# Editing a nanobody against ribosomal protein bL21

How does a binder grip a surface where positive charges lie beside greasy side chains and exposed backbone? This site on bL21, a protein of the bacterial large ribosomal subunit, poses that problem: covering nonpolar atoms is favorable, but polar groups cut off from water need new partners. All structures and binding outcomes here are computational predictions, with no experimental measurements behind them.

Target sequence: MFAVIKTGGKQYRVAPDEVVTVGKIEAEAGQSVTLPVLMLGGDNPKAGAPLVDGASVTVEVVKHTRGDKVIAFKKRRRQNSRRKIGHRQDFTVVRVTSITGA

Starting nanobody: QVQLVESGGGLVQAGGSLRLSCAASGFTDPIEIMYWYRQAPGKEREWVAAIFIGDGATEYADSVKGRFTISRDNAKNTVYLQMNSLKPEDTAVYYCYVFEDEDYWGQGTQVTVSA

A model of the two together, with the target as the first chain:
């Protein structure tokens, strides 16, 4: 059984008890966050348009981290990388504590 | 600027096959998941299939599992829906869908399956 959630502008496929690195969530380490579900997979798959009514994912925030530097300098073919010098994205590591199906 | 364009719909007899295409363009961020939905007359739009663009994993609604196959061509930013063993109940307008900052729907392509 898995769910698809959207957070931080991206979609993630998550399973119960999984530890996942996602885009930054505005919550403190140790807090639980309930996220809406775009799709449930497994034995009885469902997807919403856009949300599956009655479904939710609860995650516990483990920690916040920063990503690796982007290697944009090696791809500066068009000089459109002028806005990316030294950027790092903030991430949140979460543990999936439950997936509630519809 | 963002566009999803479906093609490949048509009229087919029960038991027949069709292949739908959805070409995506104008997206500034990489697409993570592409979906097919359909809407039959008088019914709500329902999910059909999804493909995870990064690793190619797929999921299907139970009503089409084993008959439909979603696939991708990342070089063309295109996904396909191969529909085999078509049934009259598969008659619908089929929509390509992407969810990023907002919902993006294609204009739809009609599939009609005659008995």
């Amino acid at each position: 059984m898995f769910a698809v959630i959207k957070t931080g502008g991206k979609q993630y496929r998550v399973a119960p008890d999984e530890v996942v690195t996602v885009g930054k969530i505005e919550a403190e380490a140790g807090q639980s966050v309930t996220l809406p579900v775009l799709m449930l997979g497994g034995d009885n798959p469902k997807a919403g348009a856009p949300l599956v009514d009655g479904a939710s994912v609860t995650v516990e925030v483990v920690k916040h981290t920063r990503g690796d530097k982007v290697i944009a300098f090696k791809k500066r073919r068009r000089q459109n990388s002028r806005r990316k010098i030294g950027h790092r994205q903030d991430f949140t590591v979460v543990r999936v504590t439950s997936i509630t199906g519809a | 600027q963002v566009q999803l364009v479906e093609s490949g719909g048509g009229l087919v007899q029960a038991g027949g096959s069709l292949r739908l295409s959805c070409a995506a363009s104008g997206f500034t961020d990489p697409i993570e998941i592409m979906y097919w939905y359909r809407q039959a007359p008088g019914k709500e739009r329902e999910w059909v299939a999804a493909i995870f663009i990064g690793d190619g994993a797929t999921e299907y609604a139970d009503s089409v599992k084993g008959r439909f196959t979603i696939s991708r061509d990342n070089a063309k930013n295109t996904v396909y829906l191969q529909m085999n063993s078509l049934k009259p109940e598969d008659t619908a307008v089929y929509y390509c869908y992407v969810f990023e900052d907002e919902d993006y729907w294609g204009q739809g392509t009609q599939v009609t399956v005659s008995a």

Numbering is sequential along each chain, with no antibody scheme. The site comprises target strand residues, including Val4, Lys6, Lys10, Gln11, Arg13 and Met39, and loop residues such as Phe2, Gly9 and the stretch from Asp43 to Pro50. Every edit is in the binder's CDR loops, and each variant is compared with the parent sequence, the best design up to that point.

## Phe52→Tyr and Asp103→Trp

Do Phe52→Tyr and Asp103→Trp weaken or strengthen the predicted association?

They weaken it. In the parent, Phe52 of CDR2 rests against target Phe2, Val4, Arg13 and Met39, while Asp103 of CDR3 grazes target Pro50. The variant cannot be placed reliably, so contacts cannot show which edit is responsible.

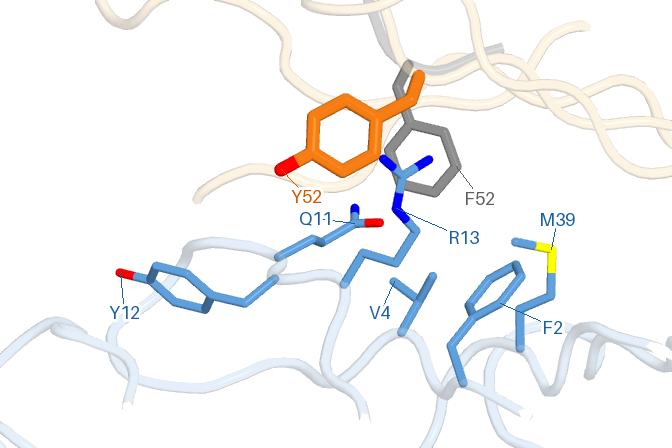
Phe52→Tyr near target Phe2, Val4, Arg13 and Met39, with the old side chain gray, the new one orange and target residues blue. Throughout, dashed lines are the polar contacts of just the one model drawn; the text follows the consensus of the predictions, so the two can differ.

## Phe52→Tyr and Asp101→Ala

Before ordering Phe52→Tyr with Asp101→Ala, should I expect better or worse binding?

Worse, by prediction. Tyr52 keeps the old ring's neighbors. In CDR3, Asp101 only brushes target Lys6, whereas Ala101 makes a backbone hydrogen bond with target Gly9. However, binder Glu32 and Glu100 lose their hydrogen bonds to target Gln11 and Lys6, which may outweigh the new bond.

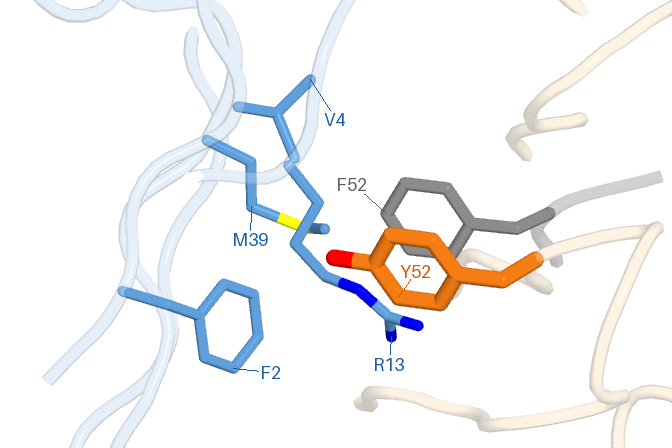
Phe52→Tyr with target Phe2, Val4, Arg13 and Met39.

## Phe99→Thr

Is Phe99→Thr a predicted gain, loss or wash?

A gain. Phe99 in CDR3 lies against target Lys6 and Leu38. Threonine keeps its backbone hydrogen bond to target Gln11, packs against that residue and hydrogen-bonds to Lys6. Binder Asp103 also gains a salt bridge to Lys6, suggesting that a small polar side chain suits the lysine's surroundings better than a ring. This variant becomes the parent sequence.

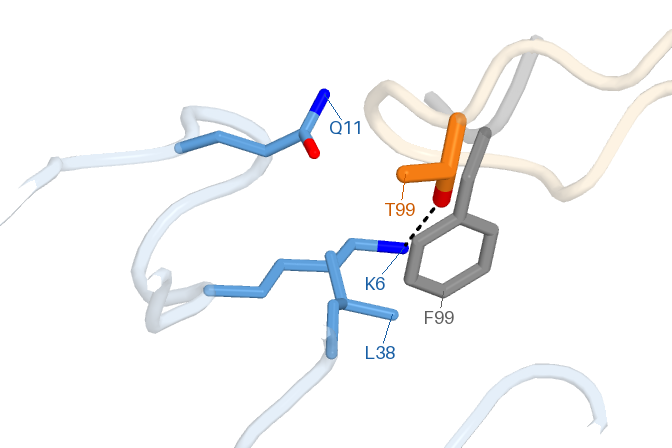
Phe99→Thr with target Lys6, Gln11 and Leu38.

## Glu32→Asp and Glu100→Gln

Do Glu32→Asp and Glu100→Gln leave modelled binding better or worse?

Better. In CDR1, Glu32 merely lies against target Lys10, but the shorter aspartate forms a salt bridge with it and keeps the hydrogen bond to the target's Gln11 backbone. Gln100 in CDR3 preserves the glutamate's backbone bond to target Lys6. The bridge is a plausible cause, although the edits are not separated. Both are carried forward.

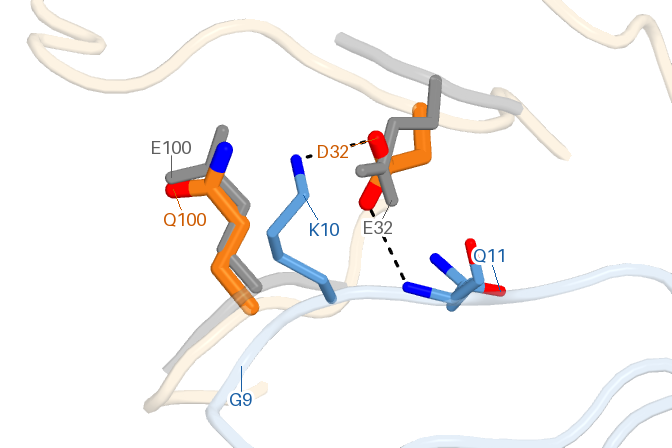
Glu32→Asp and Glu100→Gln with target Gly9, Lys10 and Gln11.

## Ile33→Gln and Tyr35→Asn

Is the computed association stronger or weaker with Ile33→Gln and Tyr35→Asn?

Much weaker. In the parent's CDR1, Ile33 covers target Val4 and Gln11, while Tyr35 hydrogen-bonds to Gln11 and leans on target Met39. No dependable pose emerges for the variant. Two polar replacements probably give up too much nonpolar packing.

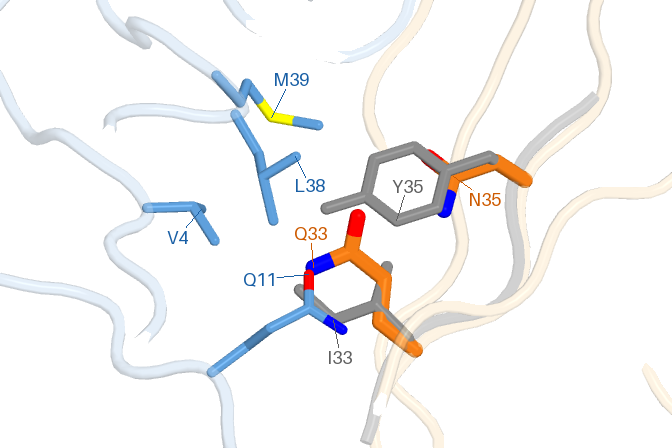
Ile33→Gln and Tyr35→Asn overlaid on the parent's pose, with target Val4, Gln11, Leu38 and Met39.

## Tyr35→Asp and Tyr97→Ser

If I order Tyr35→Asp with Tyr97→Ser, is it expected to bind better or worse?

Far worse. Tyr35 spans target Gln11 and Met39, and Tyr97 in CDR3 sits against target Pro50. The variant's placement is uncertain, but these short polar side chains presumably cannot fill the space the rings leave.

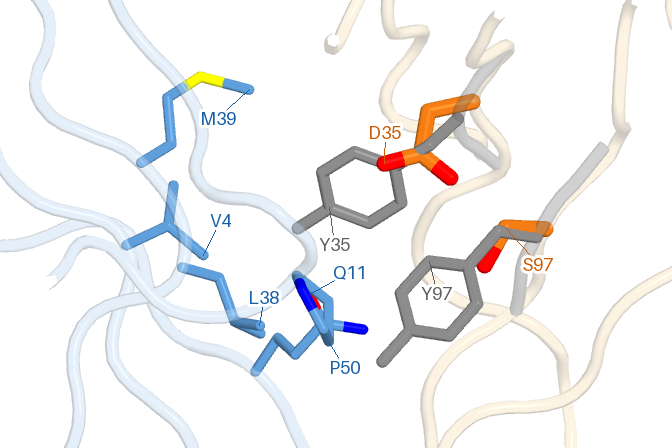
Tyr35→Asp and Tyr97→Ser overlaid on the parent's pose, with target Gln11, Met39 and Pro50.

## Tyr97→His

What is the prediction for Tyr97→His: gain, loss or wash?

A loss. Tyrosine's packing against target Pro50 dwindles to a glancing contact. Proline often pairs well with an aromatic face, and histidine's smaller, more polar ring appears to be a poorer partner.

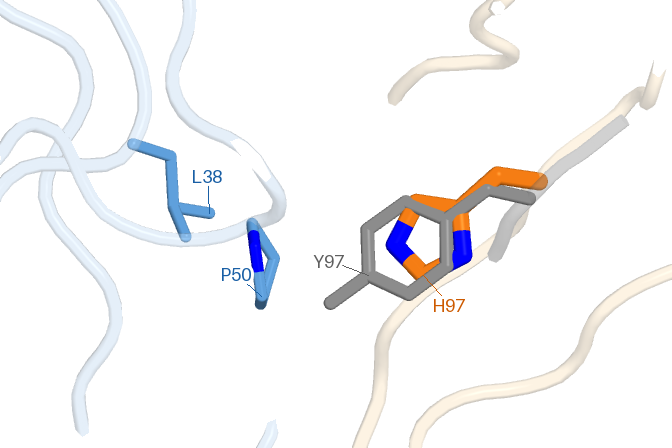
Tyr97→His with target Leu38 and Pro50.

## Phe52→Tyr

Does Phe52→Tyr leave predicted binding better or worse than the parent's?

Worse. The ring stays against target Val4 and Arg13 but loses target Phe2. This isolates an edit shared by two earlier variants and suggests that the added hydroxyl is unwelcome in a largely nonpolar patch.

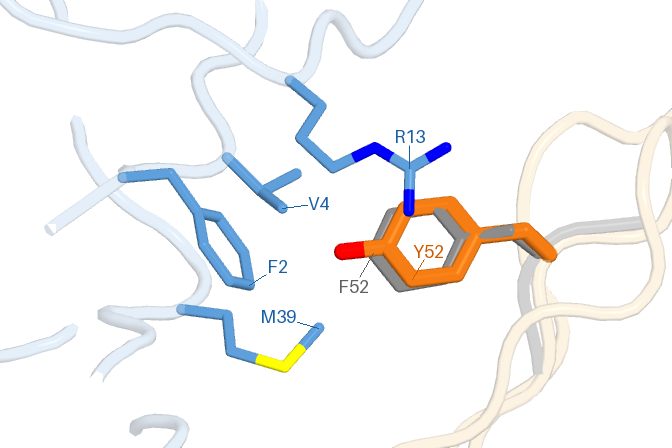
Phe52→Tyr beside target Phe2, Val4, Arg13 and Met39.

## Ala57→Gly and Thr99→Phe

Do Ala57→Gly and Thr99→Phe strengthen or weaken the modelled association?

They weaken it. Glycine gives up the faint contact between Ala57 of CDR2 and target Arg13. Phe99 lies against target Lys6, Gly9 and Lys10 but cannot make threonine's hydrogen bond to Lys6. Binder Asp32 also loses its bonds to target Lys10 and Gln11, perhaps because the ring crowds that region.

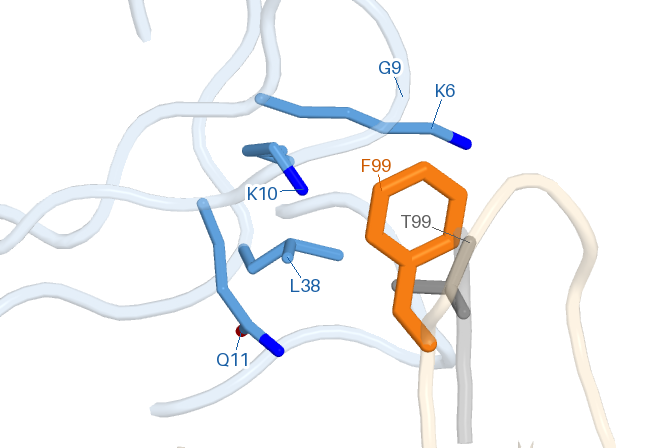
Thr99→Phe with target Lys6, Gly9, Lys10, Gln11 and Leu38.

## Gln100→Glu and Glu102→Asp

Would an order of Gln100→Glu with Glu102→Asp get me better or worse predicted binding?

Worse. Position 100 keeps its backbone bond to target Lys6, and neighboring position 102 has no lasting target contact in either form. Binder Asp32 loses its salt bridge to target Lys10, though the contacts do not explain why. Extra negative charge is no sure benefit, even near lysines.

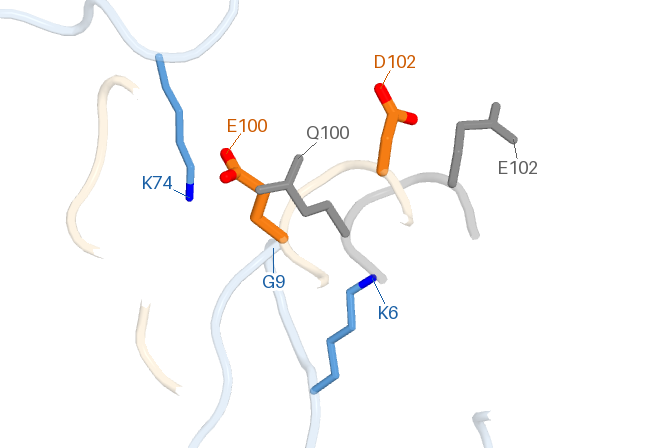
Gln100→Glu and Glu102→Asp with target Lys6, Gly9 and Lys74.

## Asp32→Tyr and Asp55→Glu

Do Asp32→Tyr and Asp55→Glu compute as a gain, a loss or a wash?

A large loss. Tyr32 only grazes target Gln11, giving up both the backbone hydrogen bond there and the salt bridge to target Lys10. In CDR2, Glu55 keeps the charge of Asp55 but loses its bridge to target Arg13, suggesting that length matters too. Binder Tyr35 also loses its bond to Gln11.

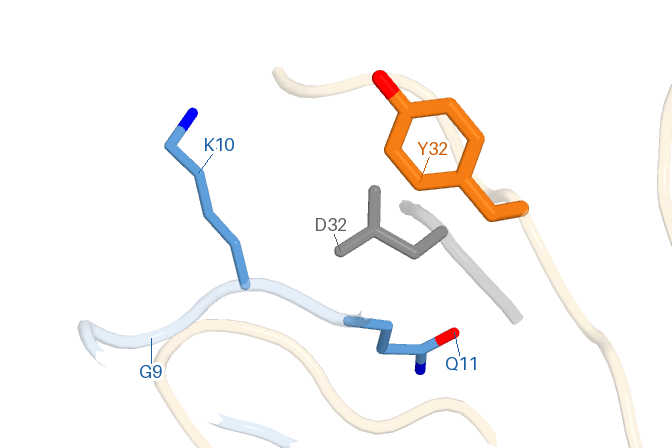
Asp32→Tyr with target Gly9, Lys10 and Gln11.

## Asp32→Ser and Tyr35→Arg

With Asp32→Ser and Tyr35→Arg, is binding predicted to be better or worse?

Worse. Arginine, long and polar at the tip, reproduces tyrosine's hydrogen bond to target Gln11 and its packing on target Met39. Uncharged Ser32 loses the bonds to target Lys10 and Gln11. That is the likelier cause, although arginine's added positive charge may contribute.

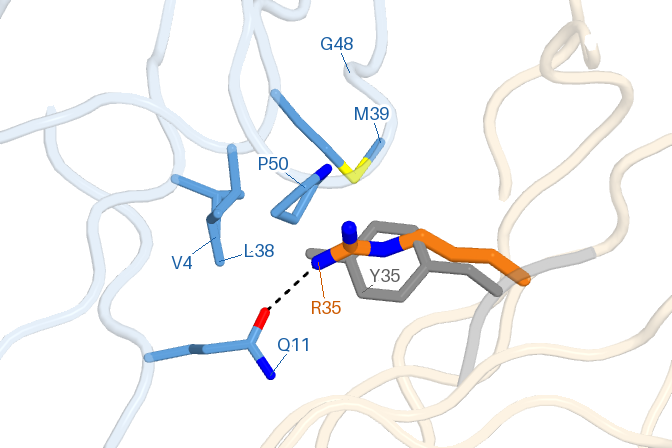
Tyr35→Arg with target Val4, Gln11, Leu38 and Met39.

## Tyr35→Leu and Tyr97→Lys

Is the association expected to weaken or strengthen with Tyr35→Leu and Tyr97→Lys?

It weakens sharply. Leu35 abandons target Gln11 and Met39 and just brushes target Ala47. Lys97 skims target Gly48 and Pro50, where tyrosine packs against the proline. Binder Asp32 and Ile33 lose contacts too, so the disruption seems to spread along CDR1.

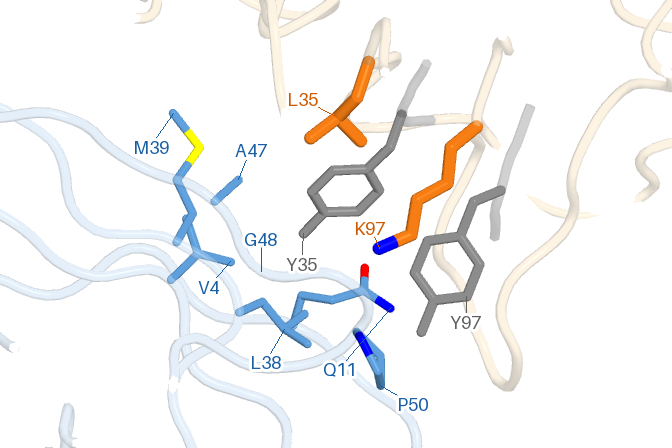
Tyr35→Leu and Tyr97→Lys with target Gln11, Met39, Ala47, Gly48 and Pro50.

## Tyr97→Phe and Asp101→Leu

If I am considering ordering Tyr97→Phe with Asp101→Leu, does it model as a better or worse binder?

Better. Phe97 maintains the packing against target Pro50 without a hydroxyl. Asp101 hovers near target Lys6, Gly8 and Gly9, whereas leucine settles against Gly9. Trading an unpaired charge for nonpolar contact may help, but neither edit is tested alone. This variant becomes the parent sequence.

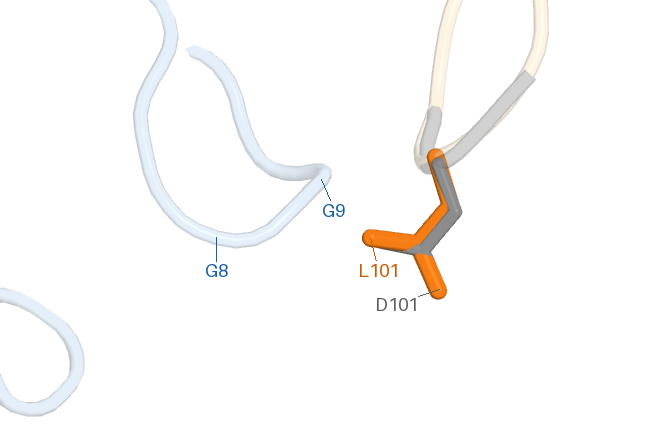
Asp101→Leu with target Gly8 and Gly9.

## Phe52→Thr

Gain, loss or wash for Phe52→Thr in the prediction?

A loss. Threonine no longer packs against target Phe2, Val4 or Met39, and only grazes target Arg13. Binder Asp55 loses its salt bridge to that arginine, so the ring may both cover the patch and support the ion pair.

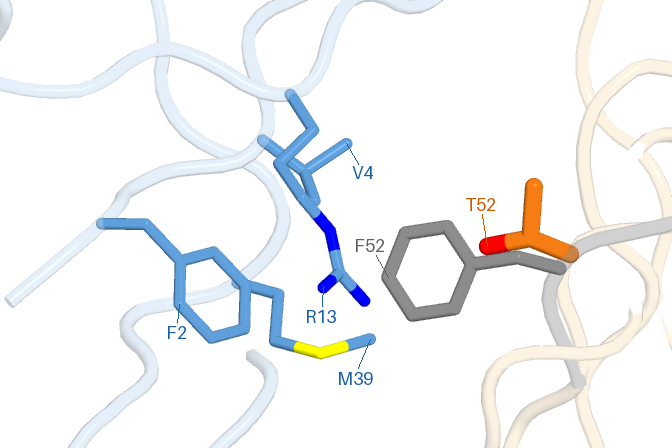
Phe52→Thr with target Phe2, Val4, Arg13 and Met39.

## Thr99→Phe

Does Thr99→Phe leave computed binding better or worse?

Worse. The ring adds packing against target Lys6, Gly9 and Lys10, but threonine's hydrogen bond to Lys6 disappears. So do the bonds from binder Asp32 to target Gln11 and from binder Gln100 to Lys6. Broader contact apparently does not repay the lost polar network.

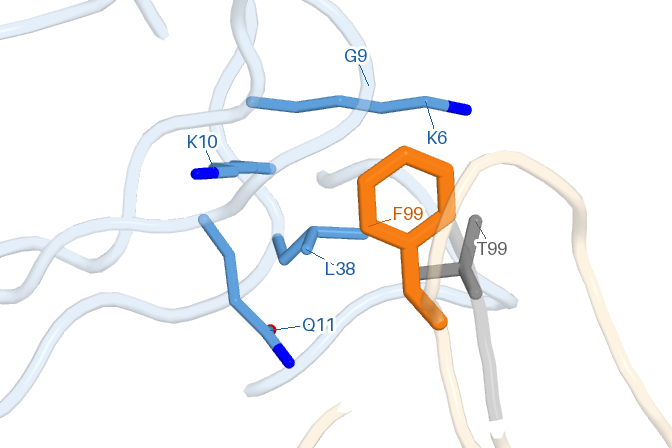
Thr99→Phe beside target Lys6, Gly9, Lys10, Gln11 and Leu38.

## Tyr35→Phe and Phe52→Arg

Do Tyr35→Phe and Phe52→Arg weaken or strengthen the predicted association?

They weaken it greatly. Without a hydroxyl, Phe35 loses the hydrogen bond to target Gln11 and only skims target Met39. Arg52 gives up the nonpolar patch and brushes target Arg13, which may repel it. The salt bridge from binder Asp55 to Arg13 also breaks.

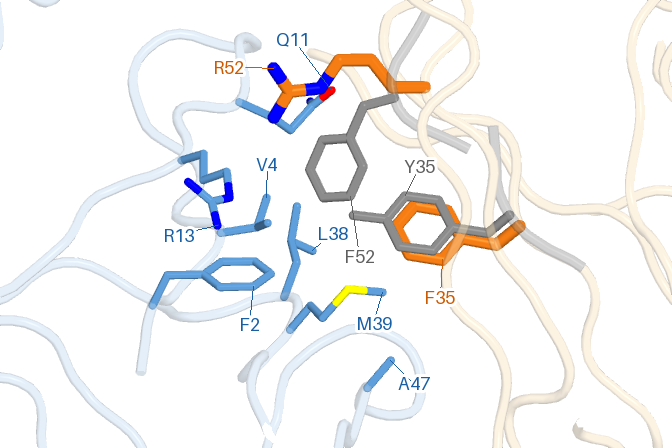
Tyr35→Phe and Phe52→Arg with target Phe2, Val4, Gln11, Arg13 and Met39.

## The resulting design

The best design carries Glu32→Asp, Tyr97→Phe, Phe99→Thr, Glu100→Gln and Asp101→Leu. It is predicted to bind far better than the starting nanobody, with a confidently modelled interface.

Final sequence: QVQLVESGGGLVQAGGSLRLSCAASGFTDPIDIMYWYRQAPGKEREWVAAIFIGDGATEYADSVKGRFTISRDNAKNTVYLQMNSLKPEDTAVYYCFVTQLEDYWGQGTQVTVSA

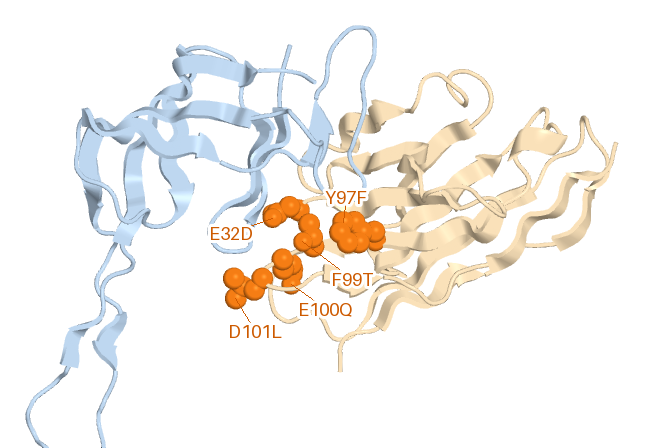
The final complex, with the target pale blue, the binder pale orange and side chains that differ from the start as orange spheres.

## What does this target want from a binder?

Along the charged strands, the predictions favor short polar side chains: binder Asp32, Asp55 and Asp103 pair with target Lys10, Arg13 and Lys6, respectively. Binder Thr99 links Lys6 and Gln11, while binder position 35 appears to need both reach and a hydrogen-bonding tip, as tyrosine provides.

Elsewhere they favor nonpolar cover: binder Phe52 over target Phe2, Val4 and Met39, binder Ile33 on Val4, and a six-membered aromatic ring at binder position 97 against target Pro50. Binder Gln100 and Leu101 are favored only as parts of paired edits. Framework Tyr37 and Trp47, never varied, hold the target loop from Pro45 to Gly48.

The predictions argue against a bulky ring at binder position 99, polar replacements at 52 or 97, and removing the acid at 32 or the hydrogen-bonding reach at 35, though those last changes are seen only alongside other edits.